Reading an antibody interface with a YdhG-like protein

An arginine stands out from a loop on our target, a YdhG-like domain-containing protein, offering a charged tip and a long, greasy stalk. Around it lie helices, strands and other loops. Our binder is an antibody Fv, numbered sequentially along each chain. Every structure and outcome here is a model's expectation, not a measurement, and real binding may differ.

Target: MTFARDPRVDDYIGALPAWQQEICERVRGLIHDADPAVVETIKRTVQPYFVLDGNVCALLAARDHVNVFLYDGAMVPDPEGIITAGHDNATARTVAFREGEPINERALLAMFRAIIANNRAGGWRKLKADPDRRPGL

Starting antibody: VH: QVQLKESGPGLVAPSQSLSITCTVSGLSNTPSFDNWVRQPPGKGLEWLGMIWYRDEKNYNSTLKSRLSISKDNSKSQIFLKMNSLQTIDDARYYCVRLGLSPDQPTYWGQGTLVTVSA VL: QAVVTQESALTTSPGETVTLTCRSSTGAVTEEYLANWVQEKPDHLFTGLIGATSNRLPGVPARFSGSLIGDKAALTITGAQTEDEAIYFCALYGDSDIVFGGGTKLTVL

Here is the predicted structure of the unmutated complex.
């Protein structure tokens, strides 16, 4: 599946060590597989963001890992336990990948789809106020 | 090794325009983004704006109407133009290259002093 | 526009651990990519220390580390040395801009 690439996201990923490029491009593919309306942009000056009716996720490459920040990730189920950090945060969660770690692509794709469904239903604040409207569950 | 050097006019009359050139030497083909930063005498740093590898630009919102950043990749040069200078614009002006990879250093030029006086 | 706040001055001694902090007026500093730290020494010598909140840049001594502490970005110098006397700026990335803090003057006595 082809998707509209933001050249600045290409630049961010292209500047990384090869193992981080591989992780970032695989995750990039999964978020676009989740919904064709996902748009790439840059926020935090340099950071790749993926948006659809609000933030879905963002990428951060650190020296020894790649973080996938899941916006409103607290509002979606994680039955396979892929979230690695952010449990002290009210809304955001993180999935971190180190060199050589496999990506649980099915679980990550399911999380992206659930976040997007919540965004399309009006966001987590609206869903928290009316729990019968949680389509991502 | 990447090196940055600013070249500017030194002295500018009030209400005139400032033009500064940052010349980049060394390995310059790595994707990066270049920034202009200033430091008024005895004060802290103020970010002015940046230009991406692919010519996308962002400016300090309070100064945006007076700023223009451009580049010439064939000469490895980045340019700052600032209009309508006043004495509040006295500062040392720096170009700063930020890498996109976590293993790339940050490069600062030595800065060029700009004084606004009649 | 965000205001980024740092301690104006701190004093430490050789061998001590000192932590400098960086706070944003627009909310908590909670993302690992957000913060960068820069050292200024005489005469206008700027050296990048930390990128992406915790990433020590090449050539920077191991005694420098970056982190998030509570809602703030932090620069920690573990075993401060006399040559660490300098002004330290944090820079926080906004959506499409960069905002510097006012700088912390570190004195090592």
């Amino acid at each position: 599946m082809t998707f509209a690439r933001d050249p600045r996201v290409d630049d961010y990923i292209g500047a990384l060590p090869a193992w981080q490029q591989e992780i970032c491009e695989r995750v990039r593919g999964l978020i676009h597989d989740a919904d064709p309306a996902v748009v790439e942009t840059i926020k935090r000056t340099v950071q790749p963001y993926f948006v659809l009716d609000g933030n879905v996720c963002a990428l951060l490459a650190a020296r020894d890992h790649v973080n996938v920040f899941l916006y409103d990730g607290a509002m979606v189920p994680d039955p396979e336990g892929i979230i690695t950090a952010g449990h002290d945060n009210a809304t955001a969660r993180t999935v971190a990948f180190r060199e050589g770690e496999p990506i649980n692509e099915r679980a990550l794709l399911a999380m992206f789809r659930a976040i997007i469904a919540n965004n399309r239903a009006g966001g987590w604040r609206k869903l928290k106020a009316d729990p019968d409207r949680r389509p991502g569950l | 090794q990447v090196q940055l050097k600013e070249s500017g006019p030194g002295l500018v009359a009030p209400s005139q325009s400032l033009s500064i050139t940052c010349t980049v030497s060394g390995l310059s083909n790595t994707p990066s983004f270049d920034n202009w930063v200033r430091q008024p005498p005895g004060k802290g740093l103020e970010w002015l704006g940046m230009i991406w590898y692919r010519d996308e630009k962002n400016y300090n919102s309070t100064l945006k109407s007076r700023l223009s950043i451009s580049k010439d990749n064939s000469k490895s040069q980045i340019f700052l133009k600032m209009n309508s200078l006043q004495t509040i614009d006295d500062a040392r002006y720096y170009c700063v290259r930020l890498g996109l990879s976590p293993d790339q250093p940050t490069y600062w030029g030595q800065g060029t002093l700009v004084t606004v006086s009649a | 526009q965000a205001v980024v706040t740092q301690e104006s001055a701190l004093t430490t001694s050789p061998g001590e651990t000192v932590t400098l902090t960086c706070r944003s007026s627009t909310g908590a500093v909670t993302e690992e990519y957000l913060a960068n730290w820069v050292q200024e020494k005489p005469d206008h010598l700027f050296t990048g220390l930390i990128g992406a909140t915790s990433n020590r840049l090449p050539g920077v001594p191991a005694r420098f580390s970056g982190s998030l502490i509570g809602d703030k970005a932090a620069l920690t110098i573990t075993g401060a040395q006399t040559e660490d006397e300098a002004i330290y700026f944090c820079a926080l990335y906004g959506d499409s801009d960069i905002v510097f803090g006012g700088g912390t003057k570190l004195t090592v006595l």

Each variant is built on, and compared with, the parent sequence, meaning the best design so far.

What happens to binding with phenylalanine in place of heavy-chain Tyr53, glutamine in place of light-chain Glu32 and isoleucine in place of light-chain Tyr33? Prediction: improvement. The CDR-L1 glutamate only grazes the target's Phe69, whereas glutamine packs against Phe69 and Tyr71, hydrogen-bonds to Tyr71, and bonds through its backbone to Gln47. A neutral amide plausibly suits this aromatic patch better than a charge. The other new residues make only faint contact, but all three edits enter the parent sequence.

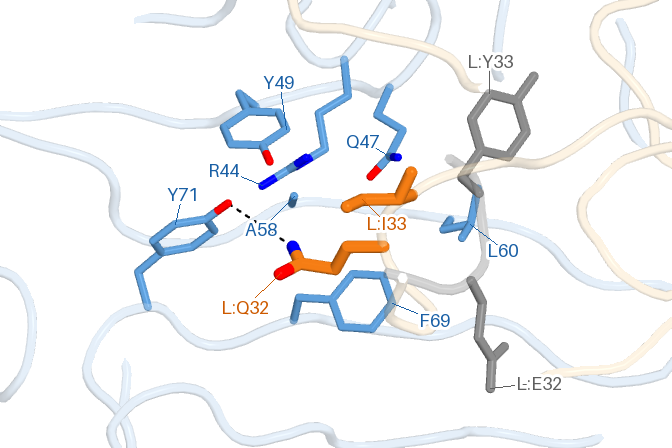
Light-chain Gln32 and Ile33 near the target's Arg44, Gln47, Phe69 and Tyr71, with old side chains gray, new ones orange and target residues blue. Throughout, dashed lines are the polar contacts of just the one model drawn; some don't hold up in repeat predictions, and the text doesn't count them.

Do arginines in place of heavy-chain Met50 and Pro102, with aspartate in place of light-chain Ile33, favour binding or disfavour it? Prediction: they disfavour it. The arginines add hydrogen bonds to the target's Thr45, Gln20 and the backbone around Arg63, and the aspartate pairs with its Arg44. Yet heavy-chain Leu100 loses target Tyr12, and CDR-L3 loosens at Thr45 and Val46. New polar bonds may not repay disturbed packing.

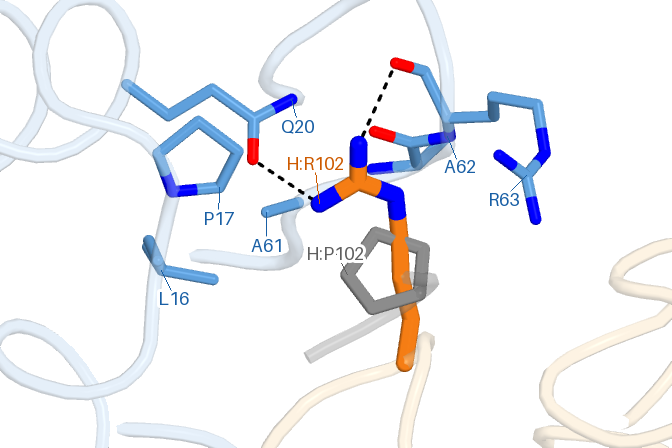
Arginine in place of heavy-chain Pro102, near the target's Gln20, Ala62 and Arg63.

Does the target gain a stronger partner from glutamine in place of heavy-chain Asp103, threonine in place of light-chain Ser54 and methionine in place of light-chain Asp97? Prediction: no, a weaker one. Glutamine settles against the target's Pro17, but threonine gives up a faint touch on Arg63 and methionine loses the backbone hydrogen bond to Thr45. Light-chain Gln32 also releases target Gln47, so the losses perhaps outweigh the gain.

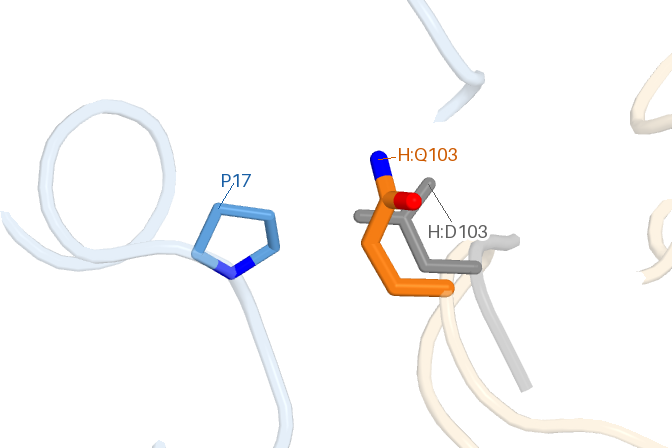
Glutamine in place of heavy-chain Asp103, beside the target's Pro17.

How is recognition affected by leucine in place of heavy-chain Thr30, aspartate in place of heavy-chain Glu56 and tryptophan in place of light-chain Gly94? Prediction: recognition suffers. Aspartate gains a salt bridge to the target's Arg8, but leucine abandons Ala15, and tryptophan forfeits glycine's backbone hydrogen bonds to Thr45. Having no side chain may be what lets glycine bring CDR-L3 so close.

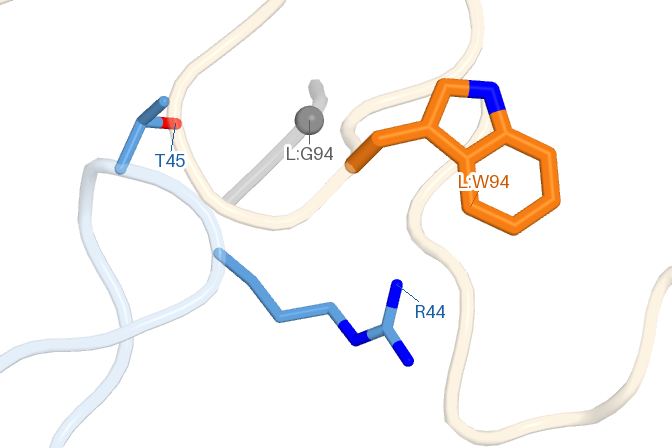
Tryptophan in place of light-chain Gly94, near the target's Arg44 and Thr45.

What verdict describes binding with proline in place of heavy-chain Arg54, aspartate in place of heavy-chain Pro102 and threonine in place of light-chain Asp95? Prediction: decline, and a steep one. The variant cannot be placed reliably, so we know only what the old residues supply: the arginine's salt bridge to target Asp11, the proline's packing from Ala61 to Arg63, and the aspartate's backbone bonds to Arg44 and Thr45.

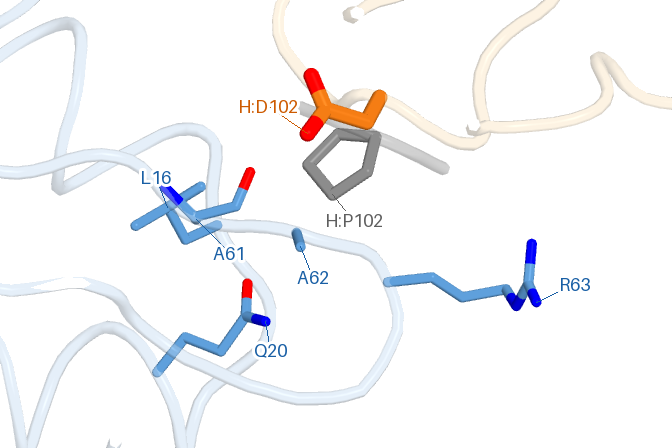
Aspartate in place of heavy-chain Pro102, laid onto the parent's pose near the target's Ala61, Ala62 and Arg63.

Is binding favoured or disfavoured by valine in place of heavy-chain Phe33 and phenylalanine in place of heavy-chain Asp103? Prediction: strongly favoured. Where aspartate hardly reaches the target's Pro17, the new CDR-H3 ring packs on both Pro17 and Arg63, and flat rings generally sit well against proline and arginine. Valine retreats from target Thr45 and Val46, while light-chain Leu34 gains packing on Arg44 and Gln47. The ring is the tempting explanation, though neither edit is tested alone. Both join the parent sequence.

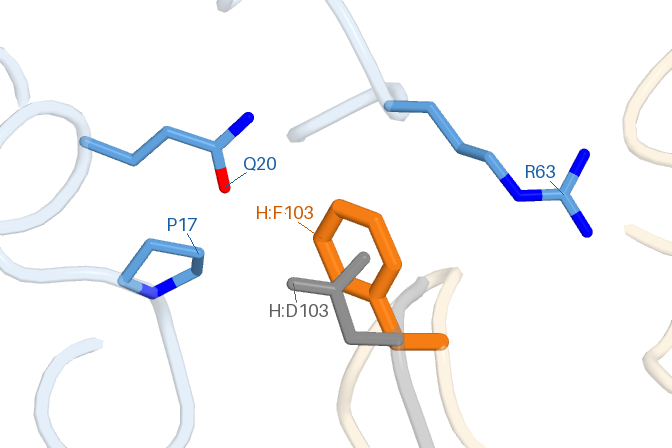
Phenylalanine in place of heavy-chain Asp103, with the target's Pro17, Gln20 and Arg63.

Would tryptophan in place of heavy-chain Leu100, tyrosine in place of heavy-chain Ser101 and glutamate in place of light-chain Asp95 make a stronger partner? Prediction: no, a weaker one. Glutamate keeps the salt bridge to target Lys43, and tyrosine packs on Ala15 and Leu16. Tryptophan, however, retains Tyr12 while losing Asp11 and Val46, and heavy-chain Phe103 leaves target Pro17. The extra bulk may unseat CDR-H3.

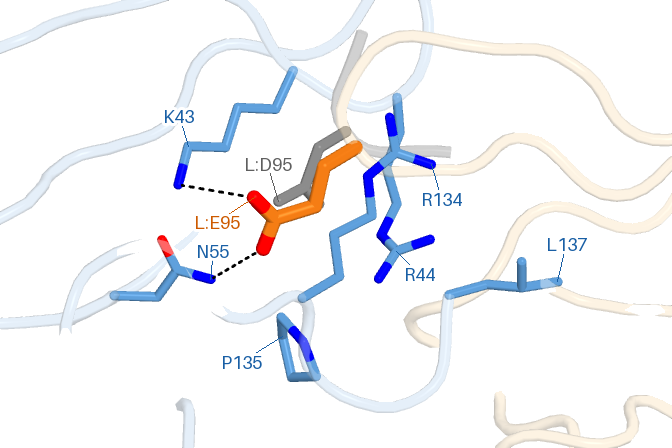
Glutamate in place of light-chain Asp95, near the target's Lys43, Arg44 and Asn55.

What becomes of recognition when the light chain has alanine in place of Leu34, serine in place of Asn55 and isoleucine in place of Asp95? Prediction: recognition improves. Alanine sheds packing on the target's Arg44, Gln47 and Leu60, and serine hydrogen-bonds to the backbone of Arg63. Isoleucine surrenders the Lys43 salt bridge but packs on Arg44, keeping the backbone bond there. Heavy-chain Trp52 and Phe103 newly reach the target's Thr45 backbone and Gln20 respectively, and light-chain Glu31 bonds to its His65, suggesting a better overall seating. This becomes the parent sequence.

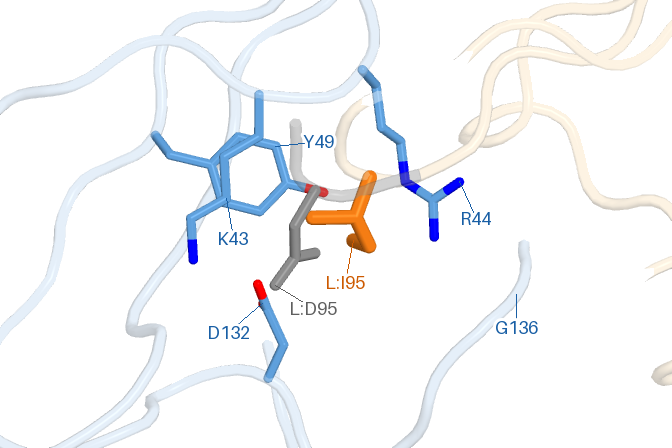
Isoleucine in place of light-chain Asp95, beside the target's Lys43 and Arg44.

How does binding respond to prolines in place of heavy-chain Leu100 and light-chain Ala52? Prediction: decline, by a wide margin. The antibody adopts another pose. Heavy-chain position 100 leaves the target's Asp11 and Tyr12, and the light-chain proline lands on its Lys43 and Tyr49. Proline restricts the backbone and may reshape either loop.

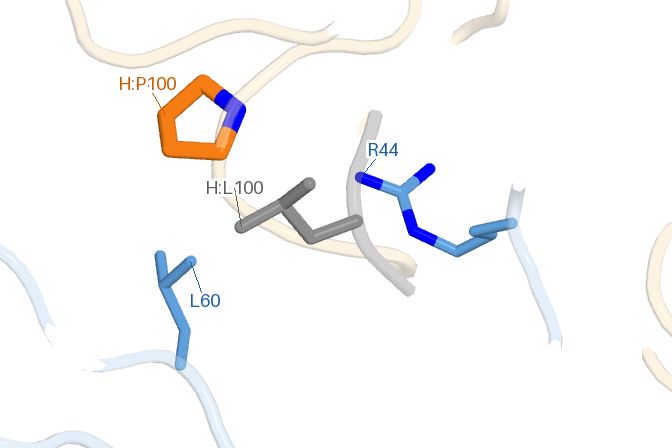
Proline in place of heavy-chain Leu100, near the target's Arg44 and Leu60, with the old binder laid onto the new pose.

Do alanine in place of heavy-chain Glu56, serine in place of heavy-chain Pro102 and lysine in place of light-chain Ala34 help binding or hinder it? Prediction: they hinder it greatly. Alanine still meets the target's Arg8 and lysine packs on Leu60, but serine loses proline's backbone bond to Arg63. The pose shifts, and light-chain Glu31 lets go of target His65 and Asn67. Proline's rigidity may have been holding CDR-H3 in position.

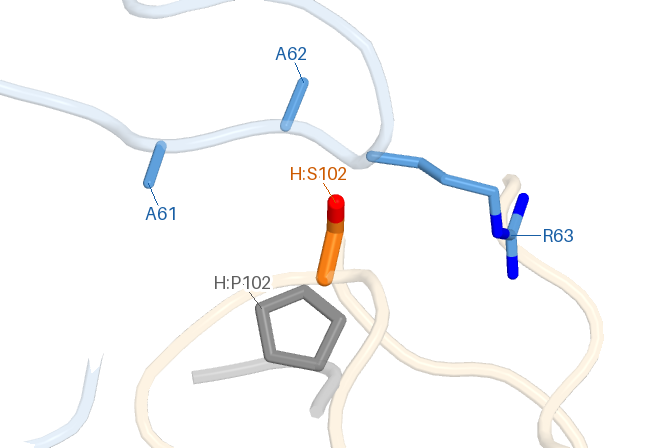
Serine in place of heavy-chain Pro102, near the target's Ala61, Ala62 and Arg63.

Is the antibody a stronger partner with methionine in place of heavy-chain Leu100 and valine in place of heavy-chain Ser101? Prediction: no, a weaker one. Methionine keeps the target's Asp11 and Tyr12 and adds Val46, while valine packs on Tyr12, Ala15 and Leu16, where serine makes little contact. These gains leave the decline unexplained.

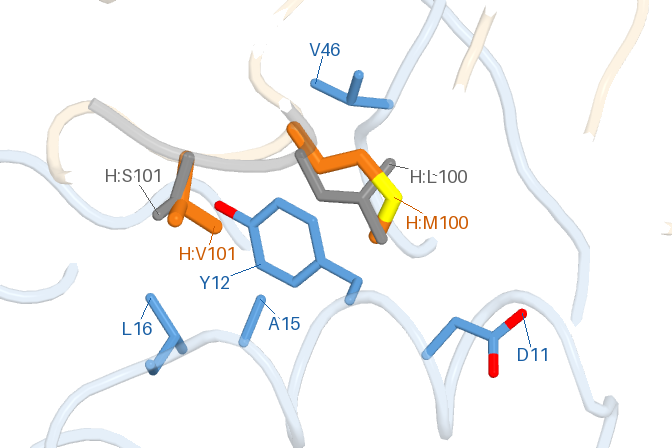
Heavy-chain Met100 and Val101 among the target's Asp11, Tyr12, Ala15, Leu16 and Val46.

How does recognition fare with glutamate in place of heavy-chain Arg54, isoleucine in place of light-chain Gln32 and tryptophan in place of light-chain Leu92? Prediction: recognition suffers badly. Glutamate turns the salt bridge with target Asp11 into a meeting of like charges. Isoleucine packs on Phe69 and its neighbours but cannot supply glutamine's hydrogen bonds to Tyr49 and Tyr71, and tryptophan loses Leu137. Each could contribute.

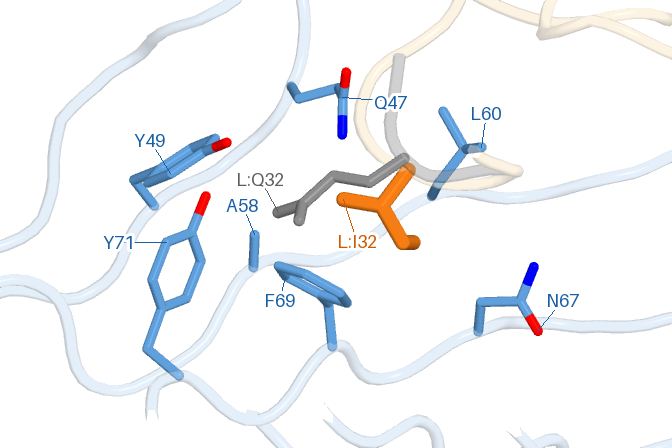
Isoleucine in place of light-chain Gln32, near the target's Tyr49, Phe69 and Tyr71.

Which word sums up binding with asparagine in place of heavy-chain Leu100 and tryptophan in place of light-chain Asp97? Prediction: decline, a large one. Tryptophan finds the target's Pro135 and Gly136, which aspartate does not reach, but asparagine holds Tyr12 without Asp11. A polar amide probably fills leucine's place poorly.

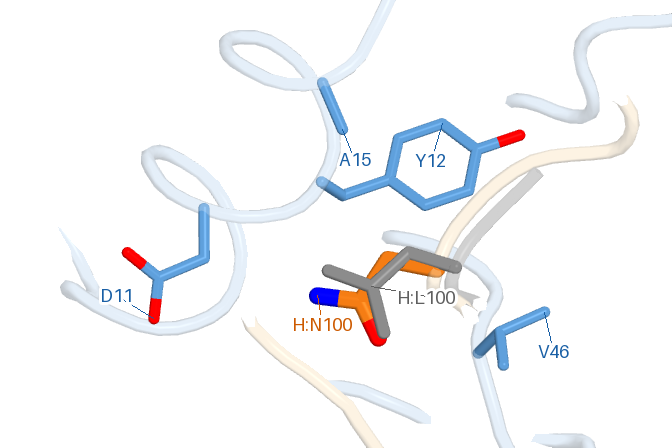
Asparagine in place of heavy-chain Leu100, near the target's Asp11 and Tyr12.

Do aspartate in place of heavy-chain Glu56 and methionine in place of heavy-chain Phe103 favour binding or disfavour it? Prediction: neither, it seems. Aspartate adds a salt bridge to the target's Arg8. Methionine keeps Pro17 and Arg63, trading Gln20 for Ala62. Another sizeable hydrophobic residue may serve here, unless the edits offset each other. The parent sequence stays.

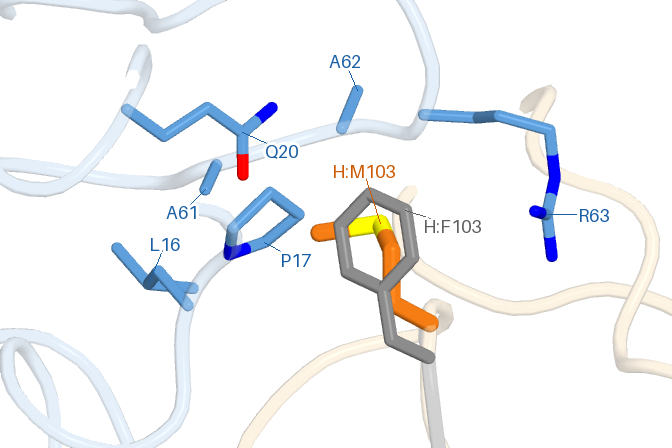
Methionine in place of heavy-chain Phe103, with the target's Pro17, Ala62 and Arg63.

Does a stronger partner come from aspartate in place of heavy-chain Trp52, glutamate in place of light-chain Gln32 and phenylalanine in place of light-chain Tyr93? Prediction: no, a far weaker one. No trustworthy pose emerges. In the parent sequence, tryptophan spans the target's Arg8, Ile42 and Val46, glutamine bonds to Tyr49 and Tyr71, and tyrosine lies on Arg44 and Thr45. A small acid seems especially unlikely to replace tryptophan's broad packing.

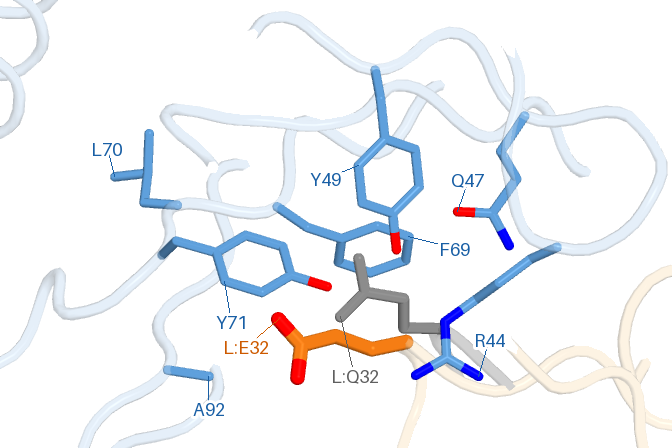
Glutamate in place of light-chain Gln32, laid onto the parent's pose near the target's Tyr49, Phe69 and Tyr71.

What is the effect on recognition of serine in place of heavy-chain Phe103, glutamate in place of light-chain Gln32 and asparagine in place of light-chain Ser55? Prediction: recognition suffers. Asparagine preserves the bond to the target's Arg63 backbone, but serine makes no lasting contact where the ring covers Pro17, Gln20 and Arg63. Glutamate loses the bonds to Tyr49 and Tyr71, again suggesting that the amide matters.

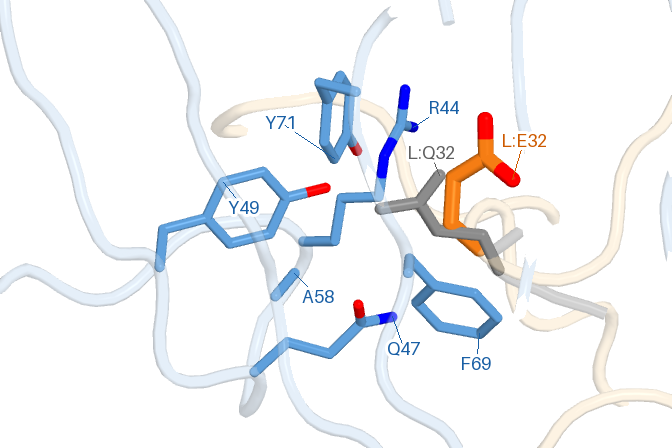
Glutamate in place of light-chain Gln32, near the target's Arg44, Gln47, Phe69 and Tyr71.

The best design overall carries heavy-chain Val33, Phe53 and Phe103 with light-chain Gln32, Ile33, Ala34, Ser55 and Ile95. Its interface is modelled confidently, and it is predicted to bind far better than the start.

Final antibody: VH: QVQLKESGPGLVAPSQSLSITCTVSGLSNTPSVDNWVRQPPGKGLEWLGMIWFRDEKNYNSTLKSRLSISKDNSKSQIFLKMNSLQTIDDARYYCVRLGLSPFQPTYWGQGTLVTVSA VL: QAVVTQESALTTSPGETVTLTCRSSTGAVTEQIAANWVQEKPDHLFTGLIGATSSRLPGVPARFSGSLIGDKAALTITGAQTEDEAIYFCALYGISDIVFGGGTKLTVL

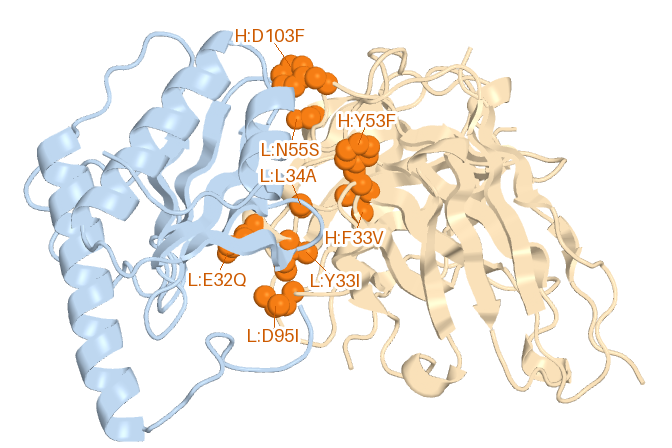
The final complex, with the target pale blue, the binder pale orange and side chains that differ from the start as orange spheres.

So what does this target want, remembering that every edit comes in company? On the heavy chain, the predictions favour a large hydrophobic residue at 103 against target Pro17 and Arg63, proline at 102, and leucine at 100 against target Asp11 and Tyr12. They also favour keeping Trp52 across target Arg8, Ile42 and Val46, and a positive charge at 54 facing target Asp11.

On the light chain, they favour glutamine at 32 for the target's tyrosines, Glu31 for its His65 and Asn67, and a small polar residue at 55 for its Arg63 backbone. CDR-L3 does best close to target Arg44 and Thr45, with Tyr93, Gly94 and Ile95.

The predictions discourage replacing heavy-chain Leu100 or Pro102, putting acids at heavy-chain 52 or 54 or light-chain 32, and chasing new salt bridges at the expense of existing packing and backbone bonds.